# Editing a helical minibinder against a neutral protease

The target was a neutral protease from Bacillales, with this sequence: MTDFSSDLVYQYESGALNEAISDIFGTLAEFHDNNDPDFEIGEDIYTPNTAGDALRSMSDPTKYGDPDHYSVRYTGTSDNGGVHINSGIINKAAYLLSEGGTHYGVSVPGVGTDKMGAIFYRANTVYFTSSTNFSQARAGLVQAAKDLYGSASAEVNAVNKAFDAVGVY

The starting design was a minibinder of 64 residues: MISDIEAFRELIEILEELAEELEEYASRSGGSFTKYRRKELLKELFKFFQPYMRKERKRRKEKQ

Modelled complex:
Amino acid sequence: MTDFSSDLVYQYESGALNEAISDIFGTLAEFHDNNDPDFEIGEDIYTPNTAGDALRSMSDPTKYGDPDHYSVRYTGTSDNGGVHINSGIINKAAYLLSEGGTHYGVSVPGVGTDKMGAIFYRANTVYFTSSTNFSQARAGLVQAAKDLYGSASAEVNAVNKAFDAVGVY
Amino acid sequence: MISDIEAFRELIEILEELAEELEEYASRSGGSFTKYRRKELLKELFKFFQPYMRKERKRRKEKQ
Repeated sequence: MTDFSSDLVYQYESGALNEAISDIFGTLAEFHDNNDPDFEIGEDIYTPNTAGDALRSMSDPTKYGDPDHYSVRYTGTSDNGGVHINSGIINKAAYLLSEGGTHYGVSVPGVGTDKMGAIFYRANTVYFTSSTNFSQARAGLVQAAKDLYGSASAEVNAVNKAFDAVGVY
Repeated sequence: MISDIEAFRELIEILEELAEELEEYASRSGGSFTKYRRKELLKELFKFFQPYMRKERKRRKEKQ
């Protein structure tokens, strides 16, 4: 399979994964700053006069019409196959991994923002490619958690539960 | 060799430092940042570094 430049692959699941990763690390940097952090993603930086106009939510993607489960993913061609829509599925999994919760009856033990960030960082740098889909992303995140915390760790269990909760296997 | 936990934290610190510099520059020009605008800036800075994170890691392994 021929790799495209990673800067140009923004379509379908791979594109949605990349959008979610940028949302995740922007949020993690905000948490590190500890300046009233949250899991809300705002509008383009070129529209500063629209206060409180968030575009996406990691804690509840459906707040802005985005999916929070793979079964309700966007399958059309708009938005490069829904890269800013289906990113909600990965964002929700990251939120659950960090903060915990019960989602569609699946209980996810939260590991906190630092561990969620370390797991996503390792997966993104070691395992993800420009063509990684959601199922492959789950596998990379599980392996990253194993690498960092051990195969039988609570962190590996939490990653598996988070992705079960959003229906990505 | 820097562990991935340390590398993750270093990335976050760099993003924050750059965002602070850009916020100070905007403030000197009469601009202002909301919390949401700052988060979007951090996100765009991450997108800028993401391709180099993978290249930089590979180069470091090759030198070892």

The site on the target combined a largely nonpolar helical surface, including F25, L28, A29 and Y121, with an acidic region containing E19, D23, E30, D33 and the loop residues D36 and D38. The binder laid two helices across it. All structures were predicted, and every verdict on binding came from computation rather than measurement. Each design was made from the best one so far, called the working design, and compared with it.

## L11A/E13D/K47E

With L11A/E13D/K47E, the binder was predicted to bind more weakly than the working design, and it could not be placed reliably. Its L11 had rested on target Y121, E13 had grazed H32, and K47 had formed a salt bridge with E19. Lost packing and repulsion from E19 were both plausible causes.

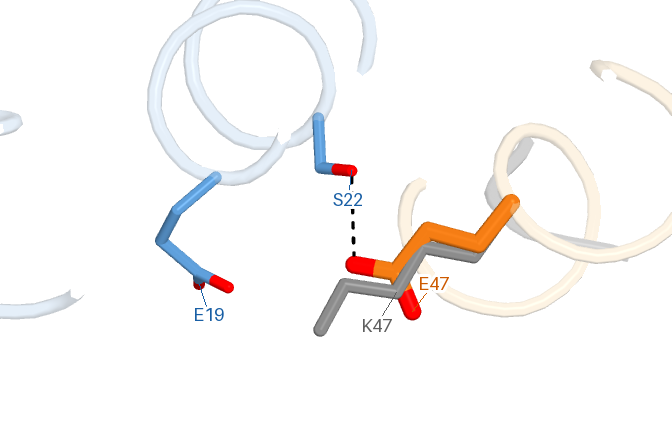
K47E beside target E19 and S22, with the old side chain gray, the new one orange and target residues blue. Each close-up shows one of several predicted models, with close polar atoms joined by dashes; the text goes by what most predictions agree on, which may be fewer bonds.

## E40S

Introduced into the working design, E40S produced no net change in predicted binding and was not kept. Serine preserved the glutamate's hydrogen bond to the backbone of target G42 and added one to that of E43, while packing shifted to D44. This loop apparently did not require a long acidic side chain.

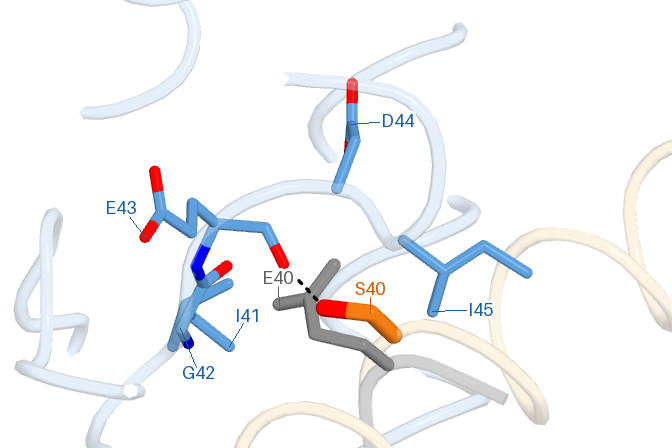
E40S beside the target stretch from I41 to I45.

## Y36L/F46L

Under Y36L/F46L, predicted affinity moved downward, and no dependable binding geometry emerged. Binder Y36 had lain against target G42, and F46 against I21, S22 and F25. Leucine may have covered these surfaces less well than a flat ring, although neither edit was isolated.

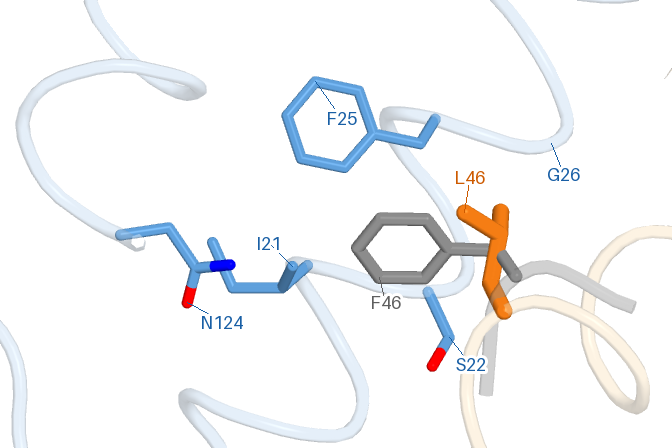
F46L among target I21, S22, F25, G26 and N124.

## E40D/K47M

E40D/K47M was a setback for predicted binding and left the binder's position uncertain. Aspartate shortened the side chain that had reached the backbone of target G42, while methionine removed the charge paired with target E19. Since serine had been tolerated at position 40, the lost salt bridge seemed the likelier cause.

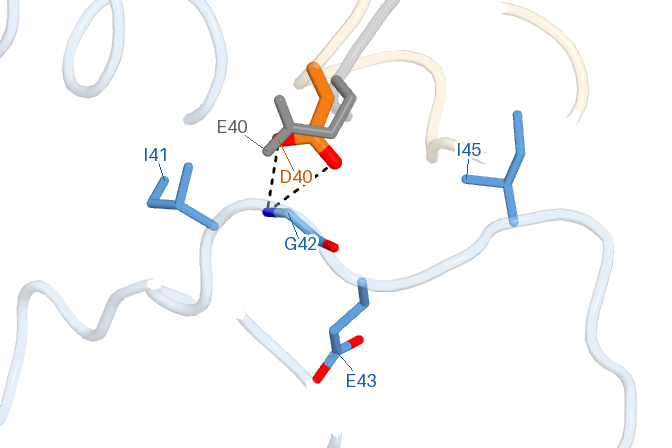
E40D near target I41, G42, E43 and I45.

## E16N

The E16N binder was predicted to bind far more strongly, and it became the working design. Binder E16 had touched target H32 and hydrogen-bonded to the backbone of D33, but its negative charge lay close to that of D33. Asparagine still rested on D33 and bonded to the backbone of target A29 instead. The gain probably came from removing repulsion while preserving a polar contact.

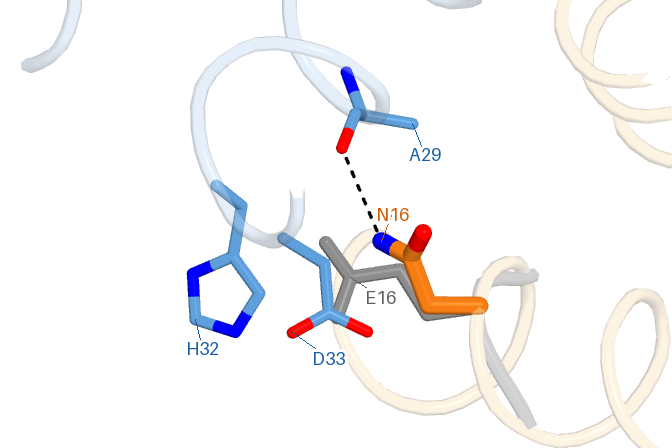
E16N beside target A29, H32 and D33.

## L11M/K47Y

Introducing L11M/K47Y produced a large loss in predicted binding. Binder M11 reached target F25 as well as Y121, but Y47 offered target E19 only a hydrogen bond in place of a salt bridge. Binder R54 also lost contacts with target N18, F128 and T129. The added packing apparently could not offset these losses.

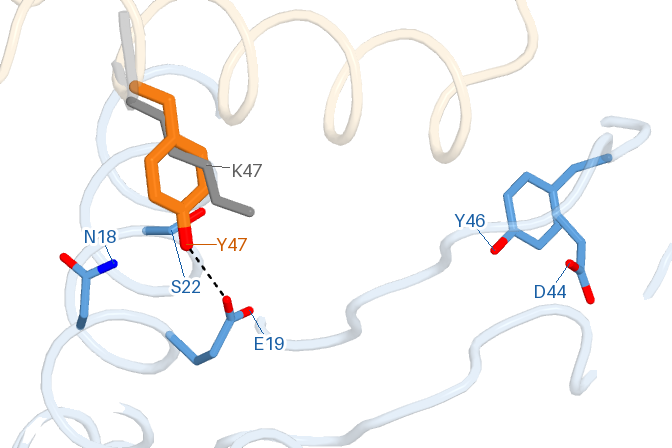
K47Y with target N18, E19, S22, D44 and Y46.

## L42N/Q50K

Under L42N/Q50K, computed affinity fell sharply, and the complex was not convincingly modelled. Binder L42 had covered target A29, a poor partner for polar asparagine. Binder Q50 had hydrogen-bonded to target N124, and lysine, which donates hydrogen bonds but cannot accept them when charged, may have been an inadequate substitute.

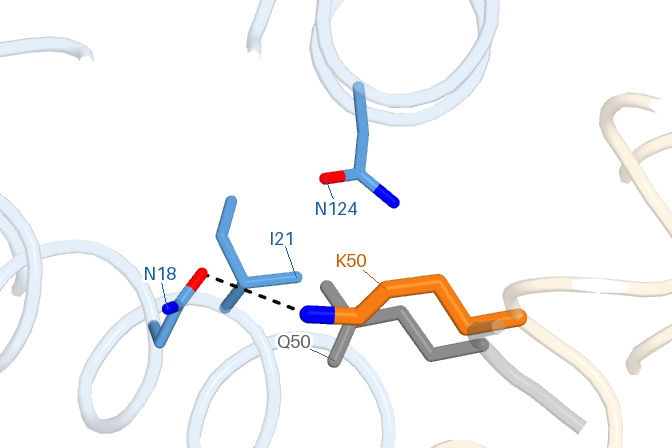
Q50K near target N18, I21 and N124.

## F8K/K35E/E44A

F8K/K35E/E44A was a major setback for predicted binding, with no trustworthy placement. Binder F8 had nestled among target F25, L28, A118 and Y121, where burying a charge would probably be costly. K35E turned a salt bridge with target D36 into potential repulsion. Binder E44 had made no consistent contact.

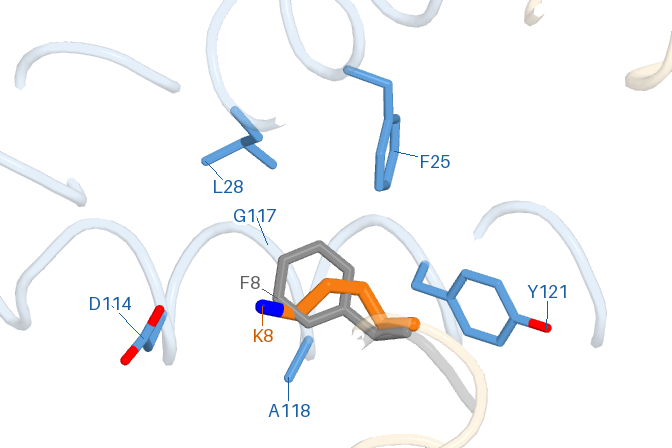
F8K among target F25, L28, D114, G117, A118 and Y121.

## R38E/E44I/Q50L

The R38E/E44I/Q50L design was predicted to bind far more weakly, and its orientation was unresolved. Leucine could not reproduce the hydrogen bond from binder Q50 to target N124. Binder R38 had only brushed target D33, but glutamate there may have brought like charges together again. Position 44 had no steady contact to lose.

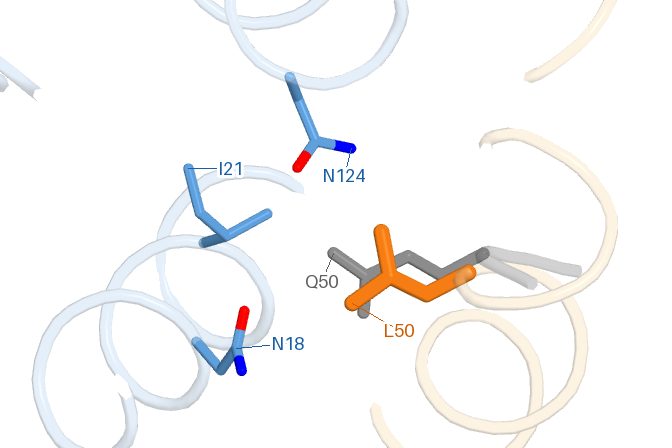
Q50L near target N18, I21 and N124.

## K39T

On its own, K39T produced a large loss in predicted binding and left no reliable model of the complex. Binder K39 had formed salt bridges with target E30 and D38, and hydrogen bonds to the target backbone at D38 and E40. Threonine presumably lacked both the reach and the charge to sustain this network.

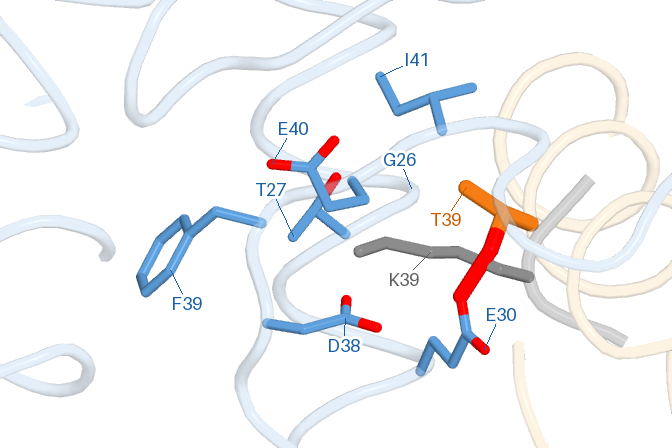
K39T among target T27, E30, D38, E40 and their neighbours.

## I5F/Y36F/F46Y

Under I5F/Y36F/F46Y, predicted affinity dropped steeply, and the new contacts could not be established. Binder I5 had skimmed target A118, L148 and Y149, while Y36 had leaned on E43. F46Y added a hydroxyl near target I21 and F25, where it may have lacked a partner, but the other edits could also have contributed.

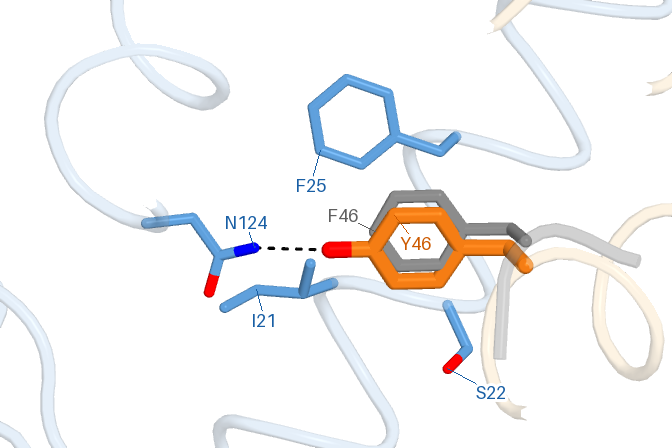
F46Y beside target I21, S22, F25 and N124.

## D4V/R54Y

D4V/R54Y was a severe setback for computed binding, with no well-defined complex. Binder D4 had formed a salt bridge with target R122, and R54 had hydrogen-bonded to target N18, N124 and the backbone of T129. Valine could not supply the charge, and tyrosine probably could not replace arginine's several hydrogen-bond donors.

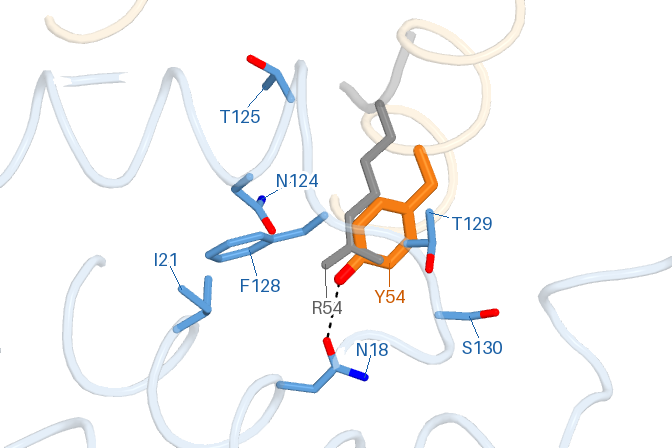
R54Y among target N18, N124, F128, T129 and their neighbours.

## I12L/Y36R/E56D

With I12L/Y36R/E56D, the binder was predicted to bind more strongly, and all three edits were carried forward. Binder L12 kept the packing on target L28, A29 and H32, and nearby L15 gained contact with A29. Position 36 shifted from target E43 to G42, while position 56 lost a glancing contact with T129. Improved packing or positive charge beside the acidic loop could have explained the gain.

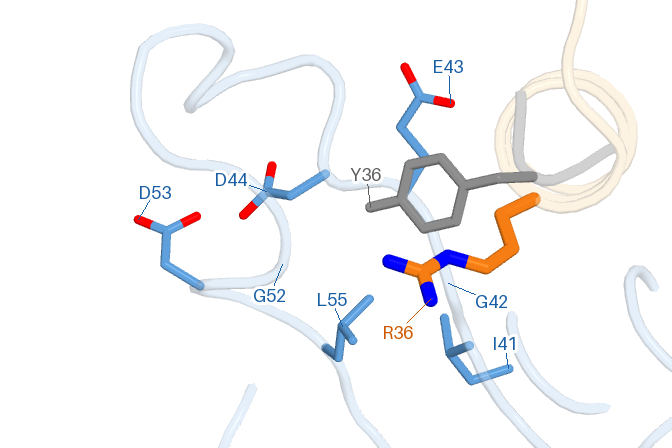
Y36R near target I41, G42, E43, D44 and D53.

## F8L

Introduced into the working design, F8L left predicted binding about the same and was not adopted. Leucine retained contact with target F25, G117 and Y121 but gave up L28, D114 and A118. A smaller hydrophobic side chain apparently covered enough of this patch.

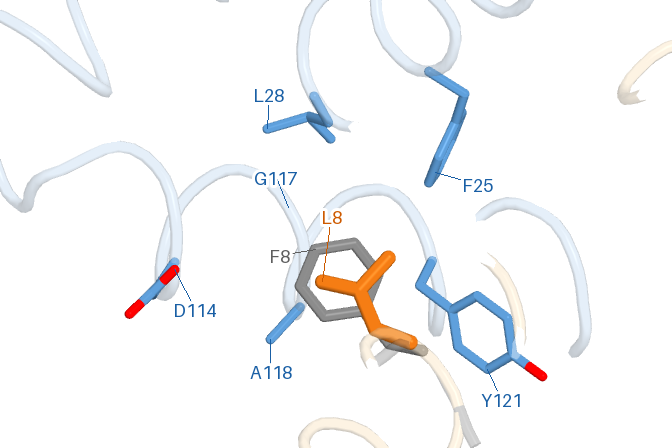
F8L among target F25, L28, D114, G117, A118 and Y121.

## A7S/K47R

Under A7S/K47R, predicted affinity moved upward, and both edits entered the working design. Binder R47 kept the salt bridge with target E19 and added a hydrogen bond to S22. Binder S7 lay on target Y121 as alanine had, and D4 joined it there, while M1 lost its packing on target D147 and L148. Arginine's extra bond was a plausible cause, although it was not tested alone.

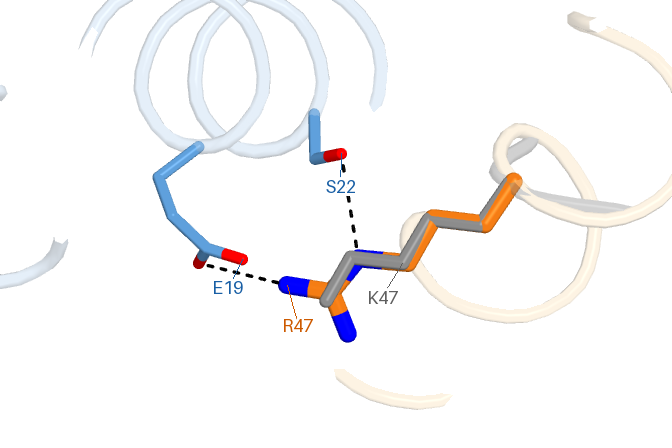
K47R beside target E19 and S22.

## L12Y/T34V/E40K

L12Y/T34V/E40K was a large setback for modelled binding, and no credible arrangement was found. Tyrosine may have crowded the space that binder L12 had filled against target L28, A29 and H32. Valine removed the hydroxyl of binder T34, which had bonded to target E43, and lysine may have disrupted position 40's bond to the target backbone at G42.

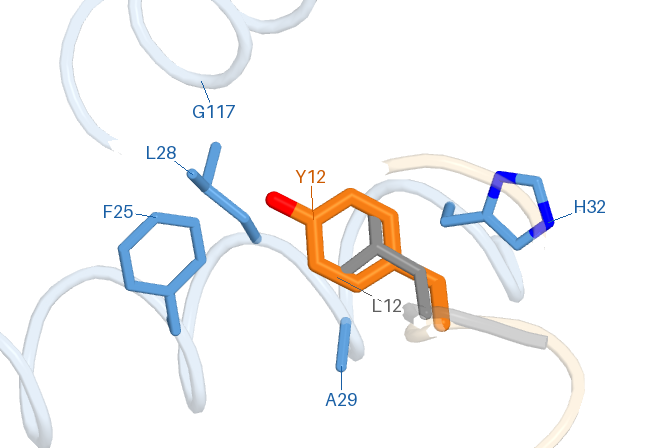
L12Y among target F25, L28, A29, H32 and G117.

## A26V

The A26V binder was predicted to bind about as strongly as the working design and was not retained. Neither alanine nor valine at this position in the first helix made steady contact with the target, which probably explained the indifference.

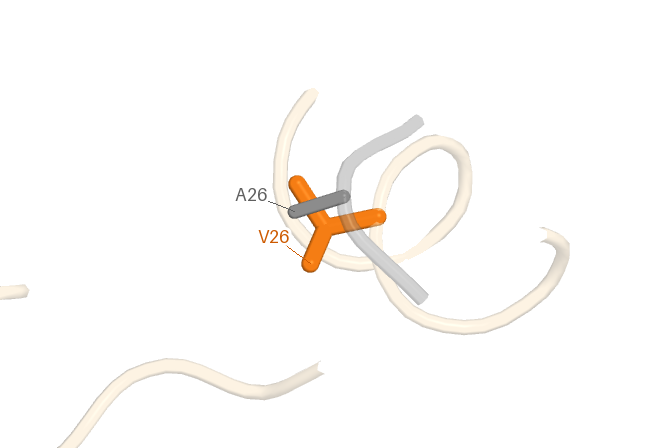
A26V, with no target residue close enough to be drawn.

## F8Y

F8Y produced no net change in computed binding, so phenylalanine stayed. Tyrosine kept the ring's contacts except that with target D114. Elsewhere, binder M1 gained packing and D4 lost its contact with target Y121. The patch seemed to accommodate a hydroxyl without rewarding it.

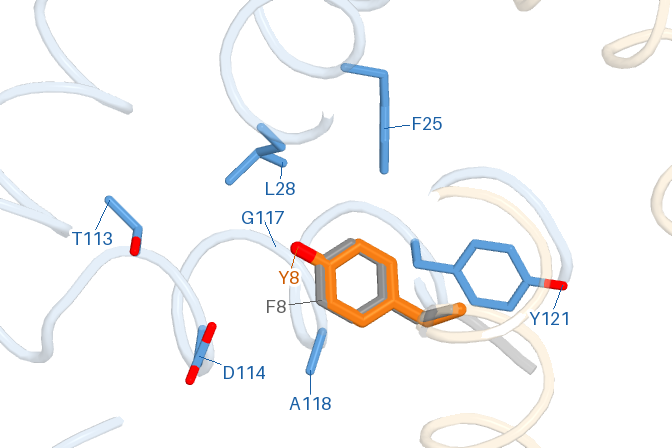
F8Y among target F25, L28, D114, Y121 and their neighbours.

## N16Y/Q50I/R57K

Under N16Y/Q50I/R57K, predicted affinity fell a long way, and the binder's placement became doubtful. Its N16 had bonded to the backbone of target A29, and Q50 to target N18 and N124, whereas R57 had scarcely reached V126. Losing the two amides seemed the likeliest explanation.

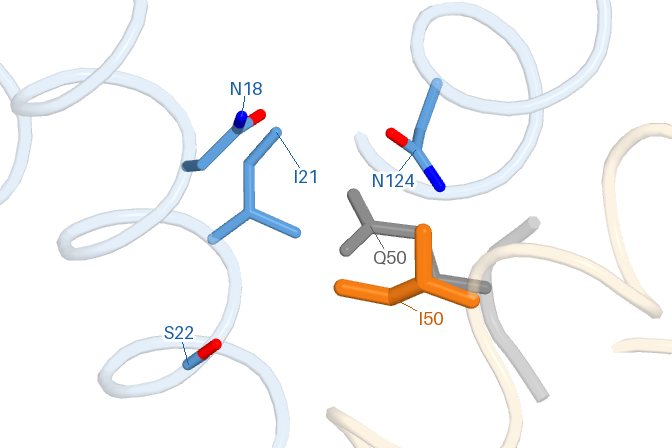
Q50I near target N18, I21, S22 and N124.

## A7S/I12L/E16N/Y36R/K47R/E56D

The best design overall carried these six edits and was predicted to bind far more strongly than the start. Its interface was modelled with confidence and included a salt bridge from binder R36 to target D38.

Its sequence was: MISDIESFRELLEILNELAEELEEYASRSGGSFTKRRRKELLKELFRFFQPYMRKDRKRRKEKQ

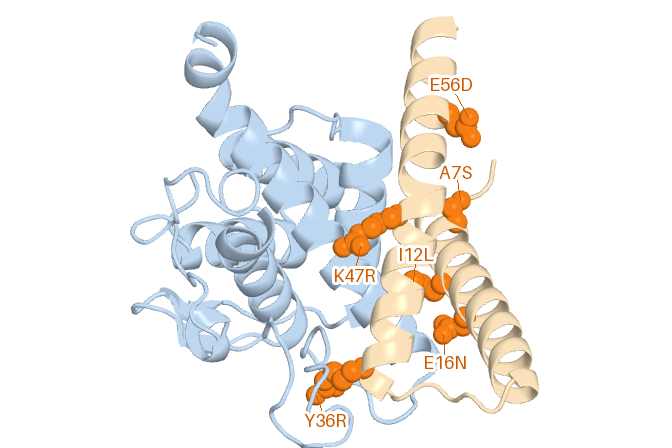
The final complex, with the target pale blue, the binder pale orange and side chains that differ from the start as orange spheres.

## What the target asked of a binder

Along the binder's first helix, the predictions favored hydrophobic side chains at positions 8, 11 and 12, facing target F25, L28, A29 and Y121. Position 8 accepted phenylalanine, leucine or tyrosine. At position 16, beside target D33, they strongly favored neutral asparagine over glutamate.

Along the second helix, they favored positive charge facing the target's acids. The clearest case was binder K39, between target E30 and D38. Combined edits also supported lysine at 35 and arginine at 36 and 47. Binder L42 and F46 supplied nonpolar packing, and Q50 and R54 supplied hydrogen bonds around target N124, while D4 on the first helix paired with target R122.

The predictions argued against replacing binder K39 with a short, neutral residue and against placing acids opposite target D33, D36 or E19. They also disfavored charge at position 8, tyrosine at 12 or 46, and loss of the amide at 50. Apart from the lessons of K39T and E16N, these cautions rested on combined edits and remained inferences.